The target is the RNA-binding protein KhpA: MGELVEIIAKALVDNPDEVEVNEIEGTQSVIIELKVAEEDMGKIIGKQGRIAKAIRTVVKAAAIKENKRVVVEIIQ

Our starting binder is a nanobody, numbered sequentially along its chain: QVQLVESGGGSVQAGGSLRLSCAASGYTSSIKQMGWFRQAPGKEREGVAALRTSGDETYYADSVKGRFTVSLDNAKNTVYLQMNSLKPEDTALYYCAATNLYGNVRLNPKRFDYWGQGTQVTVSA

Folding the sequences together gives this model.
């Protein structure tokens, strides 16, 4: 799941070299921390949070295949 | 946790070759990138080469491109640095490093969480 978030984020930002993803895995849950360059935060969030919601939707669908709950946090 | 142990350092004449090894142990399934850094006396630590453990990306410092090759044996959790056409300016203490982070392979030491003790490489003119 971390690799999926990395690929999506790199496709959306102007600074792909600043994309970092930390995947924190528990027994039934996964926390994915996405860090991007500050000037790219708007591209990841999108108008009215539309892009962030789309990212979370895709990642949540992928997490179903692994029988895990997922949280995506966009961090600074 | 992860432990890294380097080996293979030594002394060679310019134009020679050495192969460094770094064996990882502990919770190695979490490692996403491994690589090599070096530090010469009186200089800052600099990146040499790194790779993704998935095998799909490598990155080299400009000063070593075409001479050094980084590779990984996943079955042994061991990263290698093949150093050919060695020059006196390659003389340094070479460190193995690893990180759990996804991202492009780059040689920023702050991205790396685990470090070995280093192995000395000395290249005489």
């Amino acid at each position: 799941m971390g690799e999926l978030v990395e690929i999506i984020a790199k496709a959306l930002v102007d600074n792909p070299d600043e994309v970092e993803v930390n995947e924190i895995e528990g027994t039934q849950s996964v926390i994915i921390e996405l860090k991007v360059a500050e000037e790219d935060m708007g591209k990841i969030i999108g108008k009215q949070g539309r892009i962030a919601k789309a990212i979370r939707t895709v990642v949540k669908a992928a997490a179903i295949k692994e029988n895990k709950r997922v949280v995506v946090e966009i961090i600074q | 946790q992860v432990q890294l142990v380097e080996s293979g350092g030594g002394s060679v004449q310019a134009g020679g070759s050495l192969r460094l090894s770094c064996a990882a142990s502990g919770y190695t399934s979490s490692i996403k990138q491994m690589g090599w850094f070096r530090q010469a006396p009186g200089k800052e630590r600099e990146g040499v080469a790194a790779l993704r453990t998935s095998g799909d990306e490598t990155y080299y410092a400009d000063s070593v491109k075409g001479r050094f090759t980084v590779s990984l044996d996943n079955a042994k959790n061991t990263v290698y640095l093949q150093m050919n056409s060695l020059k006196p300016e390659d003389t340094a203490l070479y460190y193995c490093a690893a990180t759990n982070l996804y991202g492009n392979v780059r040689l920023n030491p702050k991205r790396f969480d685990y470090w070995g003790q280093g192995t000395q490489v000395t290249v005489s003119a």

Every structure and binding outcome here is a computed prediction, not a measurement.

## Step 1: K32R

We begin with the nanobody's K32R variant, and the predicted verdict is an improved binder. Lys32, in CDR1, has no stable contact with the target, while arginine just grazes the target's Glu23. Charge attraction may help, though so light a contact explains little. This variant becomes our reference, the best design so far.

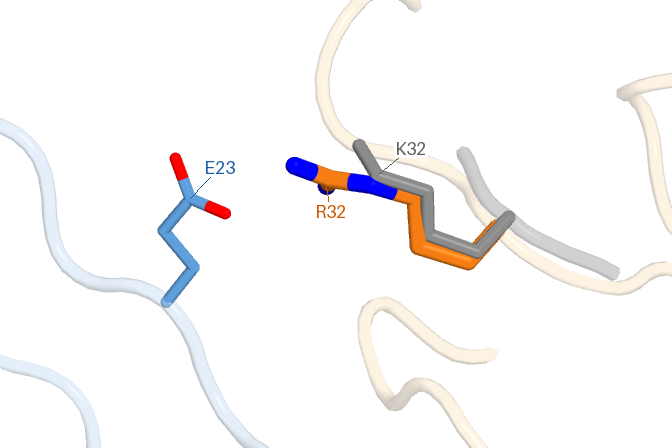
K32R beside target Glu23, with the old side chain in gray, the new one in orange and target residues in blue. Dashes in these pictures mark polar contacts in a single prediction; the discussion ignores those that don't recur across predictions.

## Step 2: N108R

Computed against the reference, N108R comes out positive for binding. Asn108, in CDR3, makes no lasting contact, but arginine forms a salt bridge with the target's Glu18. The longer, positive side chain seems to reach an acid that asparagine cannot. We keep it alongside K32R.

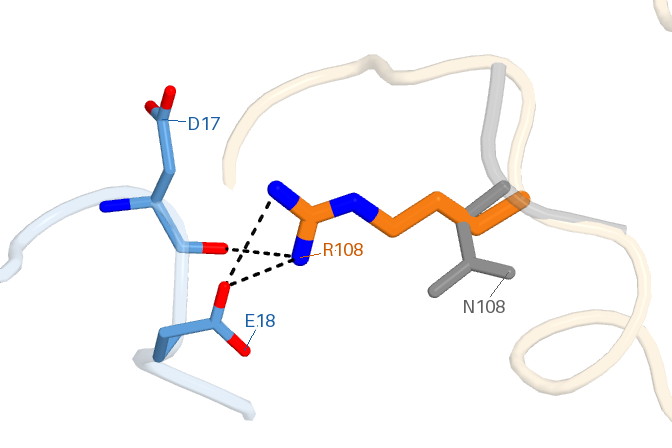
N108R with target Asp17 and Glu18.

## Step 3: G103A

Swapped into the reference, G103A boosts predicted binding. In CDR3, the backbone hydrogen bond from Gly103 to the target's Glu6 gives way to alanine resting against the target's Glu20. The added methyl group may fill a small space and stiffen the loop. G103A joins the reference.

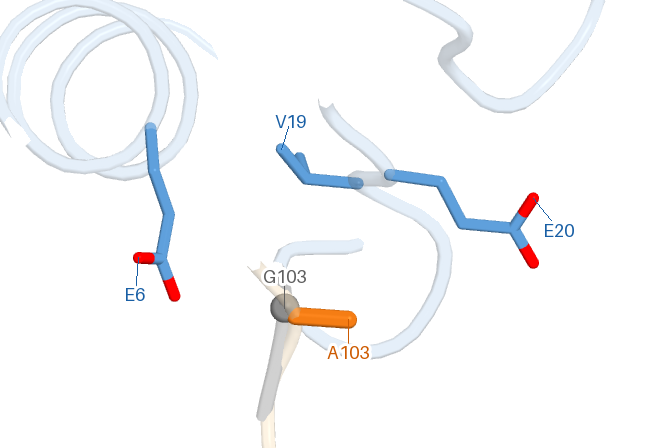
G103A with target Glu6, Val19 and Glu20.

## Step 4: L101F

Here's what L101F does: it sharply lowers predicted affinity. At this CDR3 position, leucine and phenylalanine both lie against the target's Glu20 and Asn22, so the contacts don't explain the loss. Perhaps the rigid ring fits less comfortably. We keep leucine.

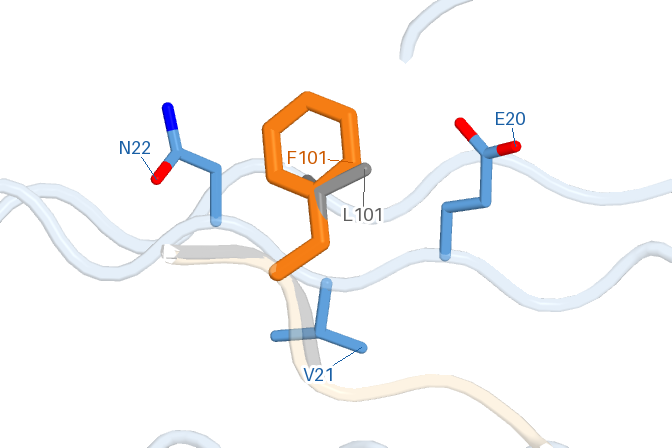
L101F with target Glu20, Val21 and Asn22.

## Step 5: R111Y

Where R111Y is made, modelled affinity plunges. Arg111, in CDR3, leans on the target's Glu20, forms a salt bridge with it, and hydrogen-bonds to the target's backbone at Asp17. With tyrosine, the binder cannot be placed reliably, plausibly because a neutral ring cannot reproduce that network. Arginine stays.

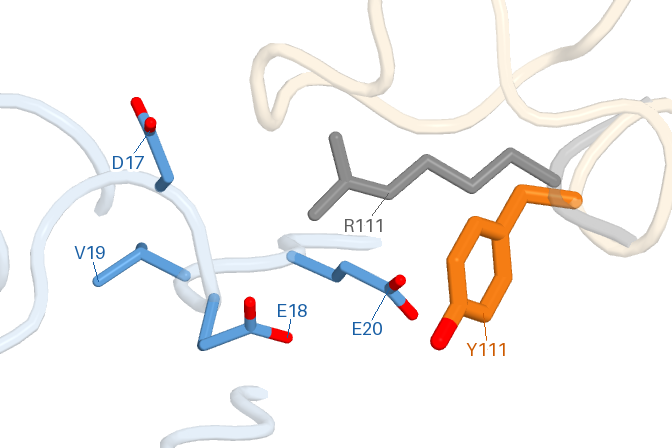
R111Y laid onto the reference's pose, with target Asp17 through Glu20.

## Step 6: N100Q

Carrying N100Q, the binder is predicted to bind much like the reference. Asn100, in CDR3, only brushes the target's Val21 and Asn22. Glutamine, one carbon longer, settles against that Asn22 and hydrogen-bonds to it. The new bond may simply replace one to water, for little net gain. We stay with asparagine.

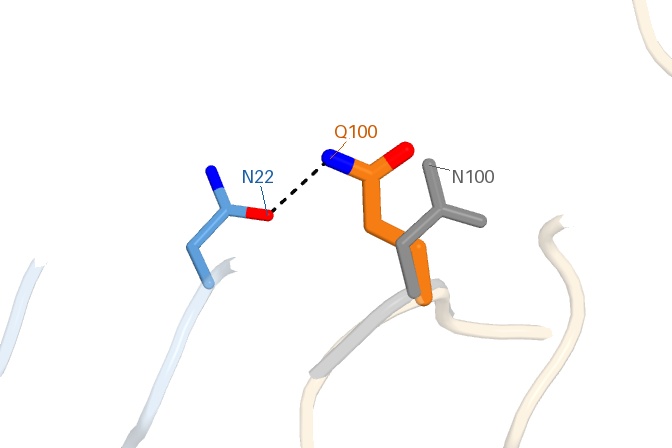
N100Q with target Asn22.

## Step 7: R111N

For R111N, the predicted verdict is a badly impaired binder. Asparagine only skims the target's Glu20, losing both the salt bridge and the bond to the target's Asp17 backbone. Polarity without length or charge appears insufficient, and the reference stands.

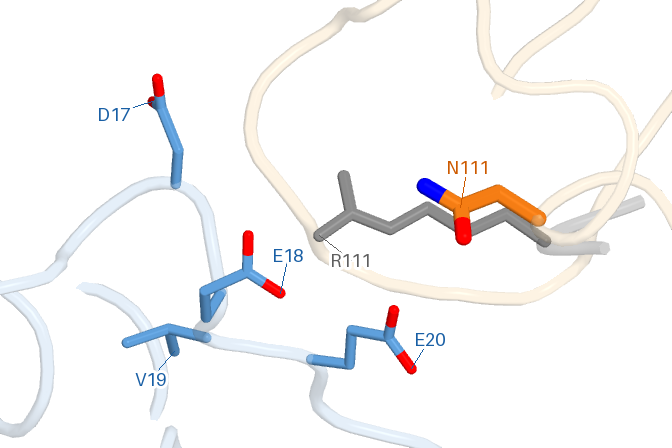
R111N with target Asp17 through Glu20.

## Step 8: A103N

Computed against the reference, A103N is strongly negative for binding. Where our Ala103 sits against the target's Glu20, asparagine leaves no dependable bound arrangement. The space may be too tight for an amide, so alanine remains.

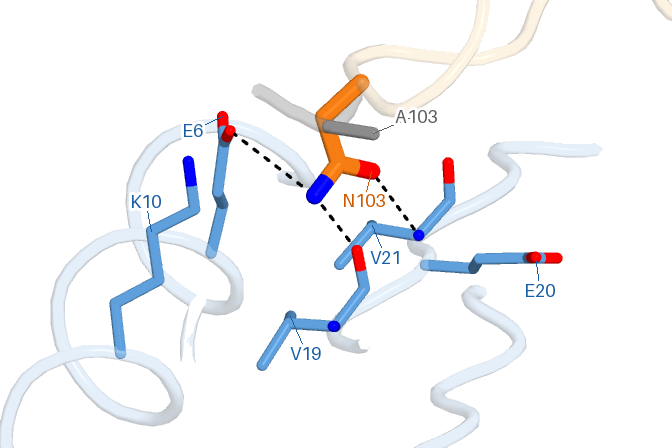
A103N with target Glu6, Lys10 and Val19 through Val21.

## Step 9: N104M

Introduced into the reference, N104M severely impairs predicted binding. Asn104, in CDR3, hydrogen-bonds to the target's Lys10 and Asp17, whereas the methionine variant finds no convincing placement. A long, largely nonpolar side chain probably suits these charged neighbours poorly. We keep asparagine.

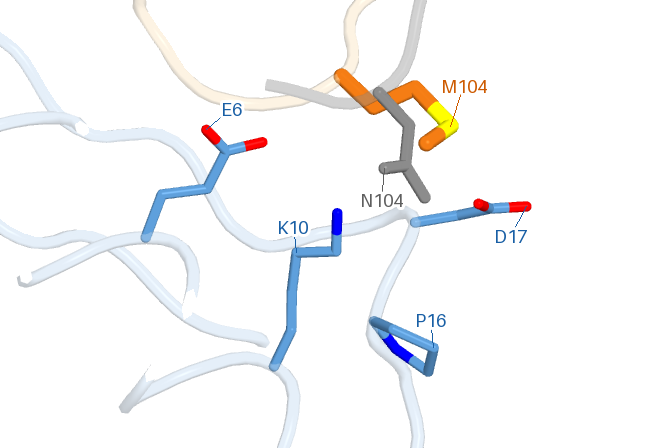
N104M laid onto the reference's pose, with target Glu6, Lys10, Pro16 and Asp17.

## Step 10: A103K

What does A103K do? It greatly lowers expected affinity. Alanine's contact with the target's Glu20 gives way to an uncertain complex. Lysine might look attractive beside an acid, but size seems to outweigh charge here. Alanine stays.

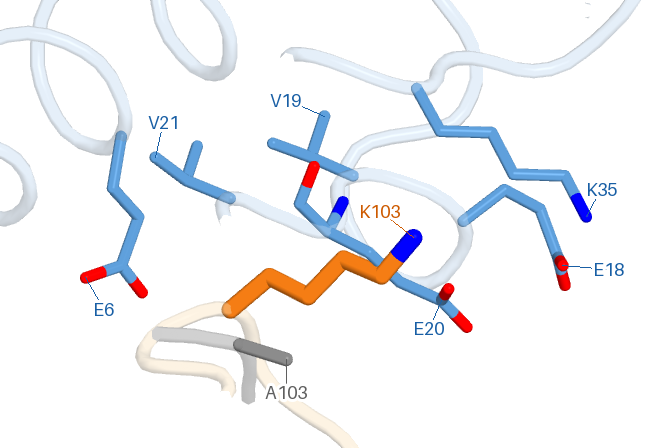
A103K laid onto the reference's pose, with target residues including Glu6, Glu20 and Lys35.

## Step 11: R52E

With R52E, predicted affinity falls steeply. Arg52, in CDR2, forms a salt bridge with the target's Glu6, despite lying near the target's positive Lys10. Glutamate could in principle favor that lysine, but it would also face the acid, and no trustworthy complex emerges. We retain arginine.

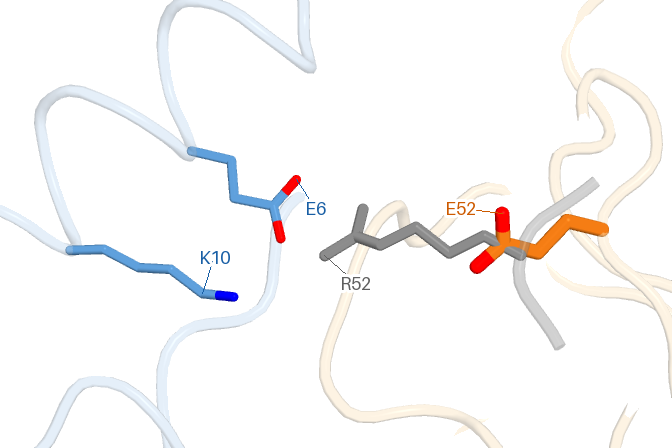
R52E with target Glu6 and Lys10.

## Step 12: R52N

Carrying R52N, the binder is expected to bind far worse than the reference. Again its position on the target is unresolved. Since asparagine is neutral, repulsion cannot be the whole story: losing the bridge to the target's Glu6 probably underlies both results. Arg52 remains in the binder.

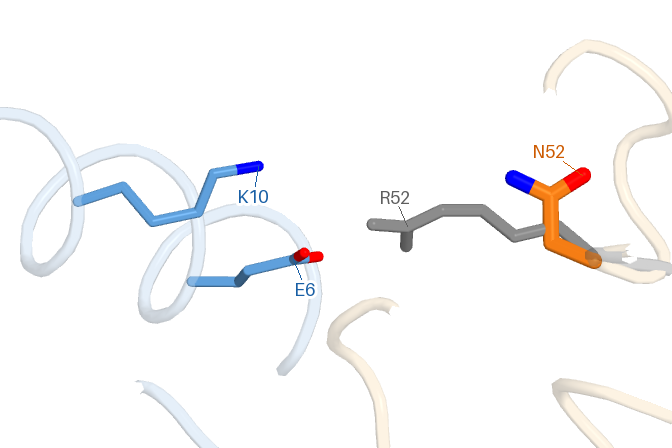
R52N laid onto the reference's pose, with target Glu6 and Lys10.

## Step 13: L101N

For L101N, the computed verdict is an impaired binder. Leucine's packing against the target's Glu20 and Asn22 fades to glancing contacts with those residues and Val21. A backbone hydrogen bond appears from our Ala103 to the target's Glu6, but apparently cannot compensate. Together with the phenylalanine result, this suggests that both leucine's shape and its nonpolar surface matter. We keep it.

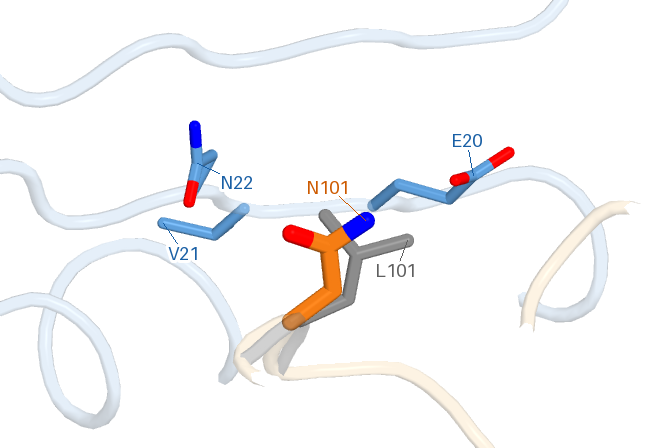
L101N with target Glu20, Val21 and Asn22.

## Step 14: Y102R

Computed against the reference, Y102R is negative for binding. Tyr102, in CDR3, nestles against the target's Gly2, Glu3, Glu6 and Val21, with a backbone-to-backbone hydrogen bond to that valine. Arginine preserves all of this except the Glu6 contact, and adds a salt bridge to the target's Glu23.

Our Arg32 also bridges to that glutamate, and our Asp56 no longer sits near the like-charged Glu3 of the target. These changes look favorable, so the contacts explain the loss poorly; the ring's broad face may be worth more. Tyrosine stays.

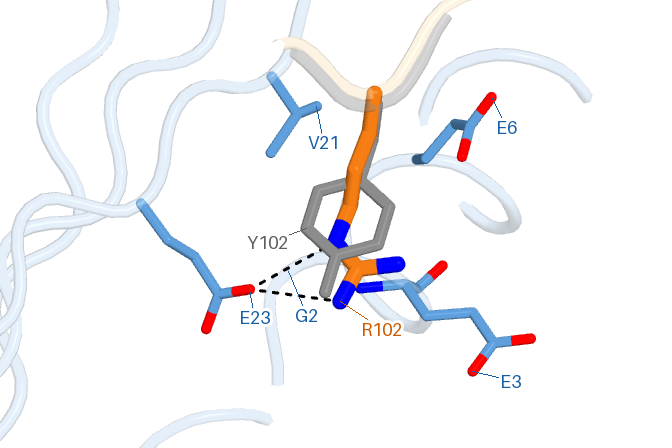
Y102R with target Gly2, Glu3, Glu6, Val21 and Glu23.

## Step 15: Y102Q

Placed in the reference, Y102Q greatly weakens modelled binding. Tyrosine spans the target's helix and strand, while the glutamine variant has no reliable docking position. Smaller than tyrosine or arginine, glutamine may cover too little of that surface. The reference is unchanged.

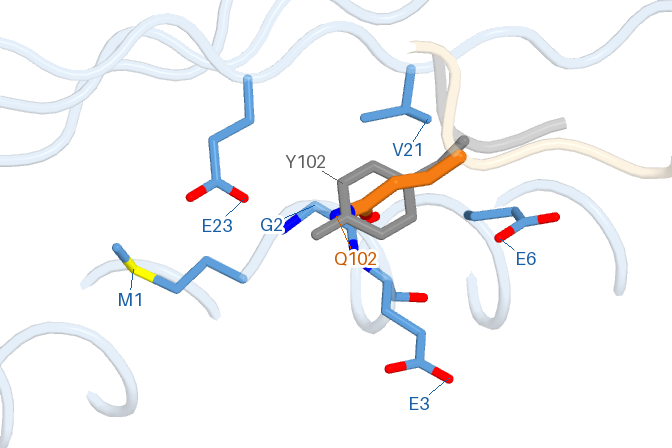
Y102Q laid onto the reference's pose, with target residues including Gly2, Glu3, Glu6 and Val21.

## Step 16: N104T

Here's what N104T does: it leaves predicted affinity about the same. Threonine keeps the hydrogen bond to the target's Lys10, and rests against the target's Asp17 instead of bonding to it. Set beside methionine, this suggests that the position needs something compact and polar. With no clear gain, we retain asparagine.

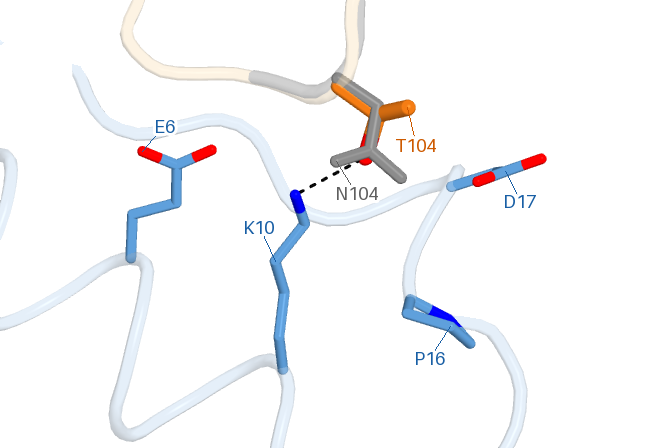
N104T with target Glu6, Lys10, Pro16 and Asp17.

## Step 17: A103Y

Where A103Y is made, computed affinity drops sharply. Alanine tucks against the target's Glu20, but tyrosine yields no well-defined complex. An amide, an amine and an aromatic ring now fare alike here, pointing to bulk as the likely problem. We keep alanine.

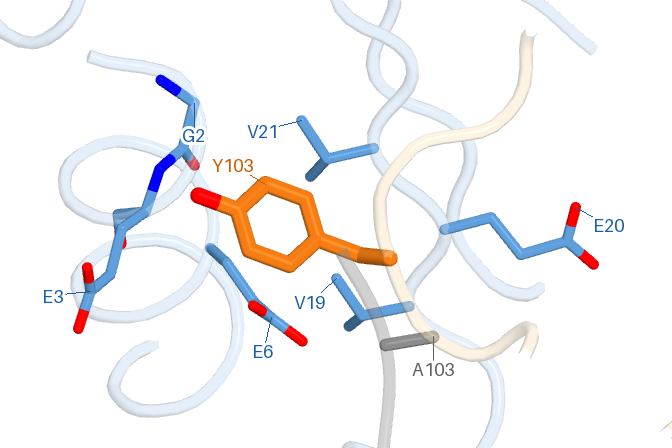
A103Y with target residues including Glu6, Val19, Glu20 and Val21.

## Step 18: R111L

Carrying R111L, the binder is predicted to bind much worse than the reference. Leucine still lies against the target's Glu20, but the salt bridge and the bond to the target's Asp17 backbone disappear. Our Leu101 and Ala103 also lose their packing against that glutamate, so arginine may help seat the surrounding loop. It stays.

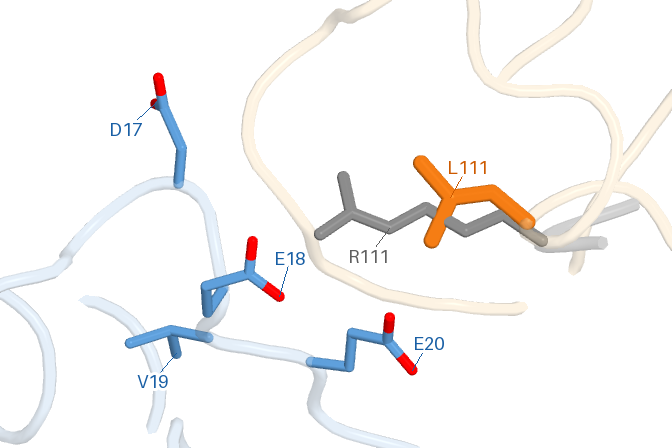
R111L with target Asp17 through Glu20.

## The design and its lessons

The best design combines K32R, N108R and G103A. It is predicted to bind far better than the start, with a confidently modelled interface.

Its sequence is: QVQLVESGGGSVQAGGSLRLSCAASGYTSSIRQMGWFRQAPGKEREGVAALRTSGDETYYADSVKGRFTVSLDNAKNTVYLQMNSLKPEDTALYYCAATNLYANVRLRPKRFDYWGQGTQVTVSA

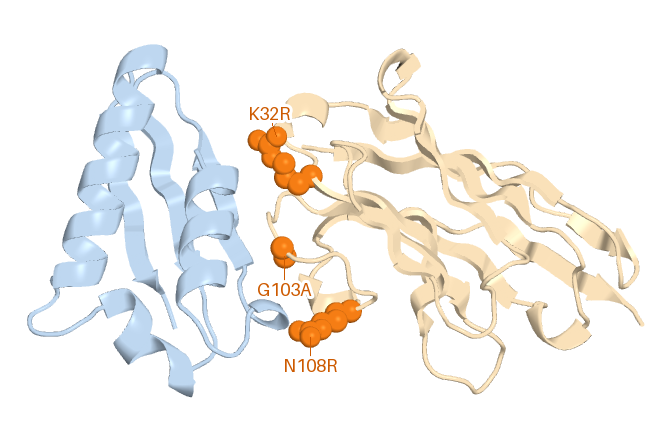
The final complex, with the target in pale blue, the binder in pale orange and the side chains from K32R, N108R and G103A as orange spheres.

So what does KhpA want? The predictions favor arginines placed to reach its acidic surface. The binder's Arg52 and Arg111, paired with the target's Glu6 and Glu20 respectively, tolerate none of the substitutions tried. Our Arg108 adds a bridge to the target's Glu18, and our Arg32 helps for less obvious reasons. Our Arg106 bridges to the target's Asp17, but its contribution is untested.

In the middle of CDR3, the predictions favor close fit: a medium-sized aliphatic leucine at 101, a broad aromatic tyrosine at 102, a small alanine at 103, and a compact hydrogen-bonding asparagine or threonine at 104. They argue against removing the anchoring charges at 52 and 111, putting a ring or an amide at 101, enlarging 103 beyond alanine, placing a long nonpolar chain at 104, or giving up the ring at 102, even for a new salt bridge.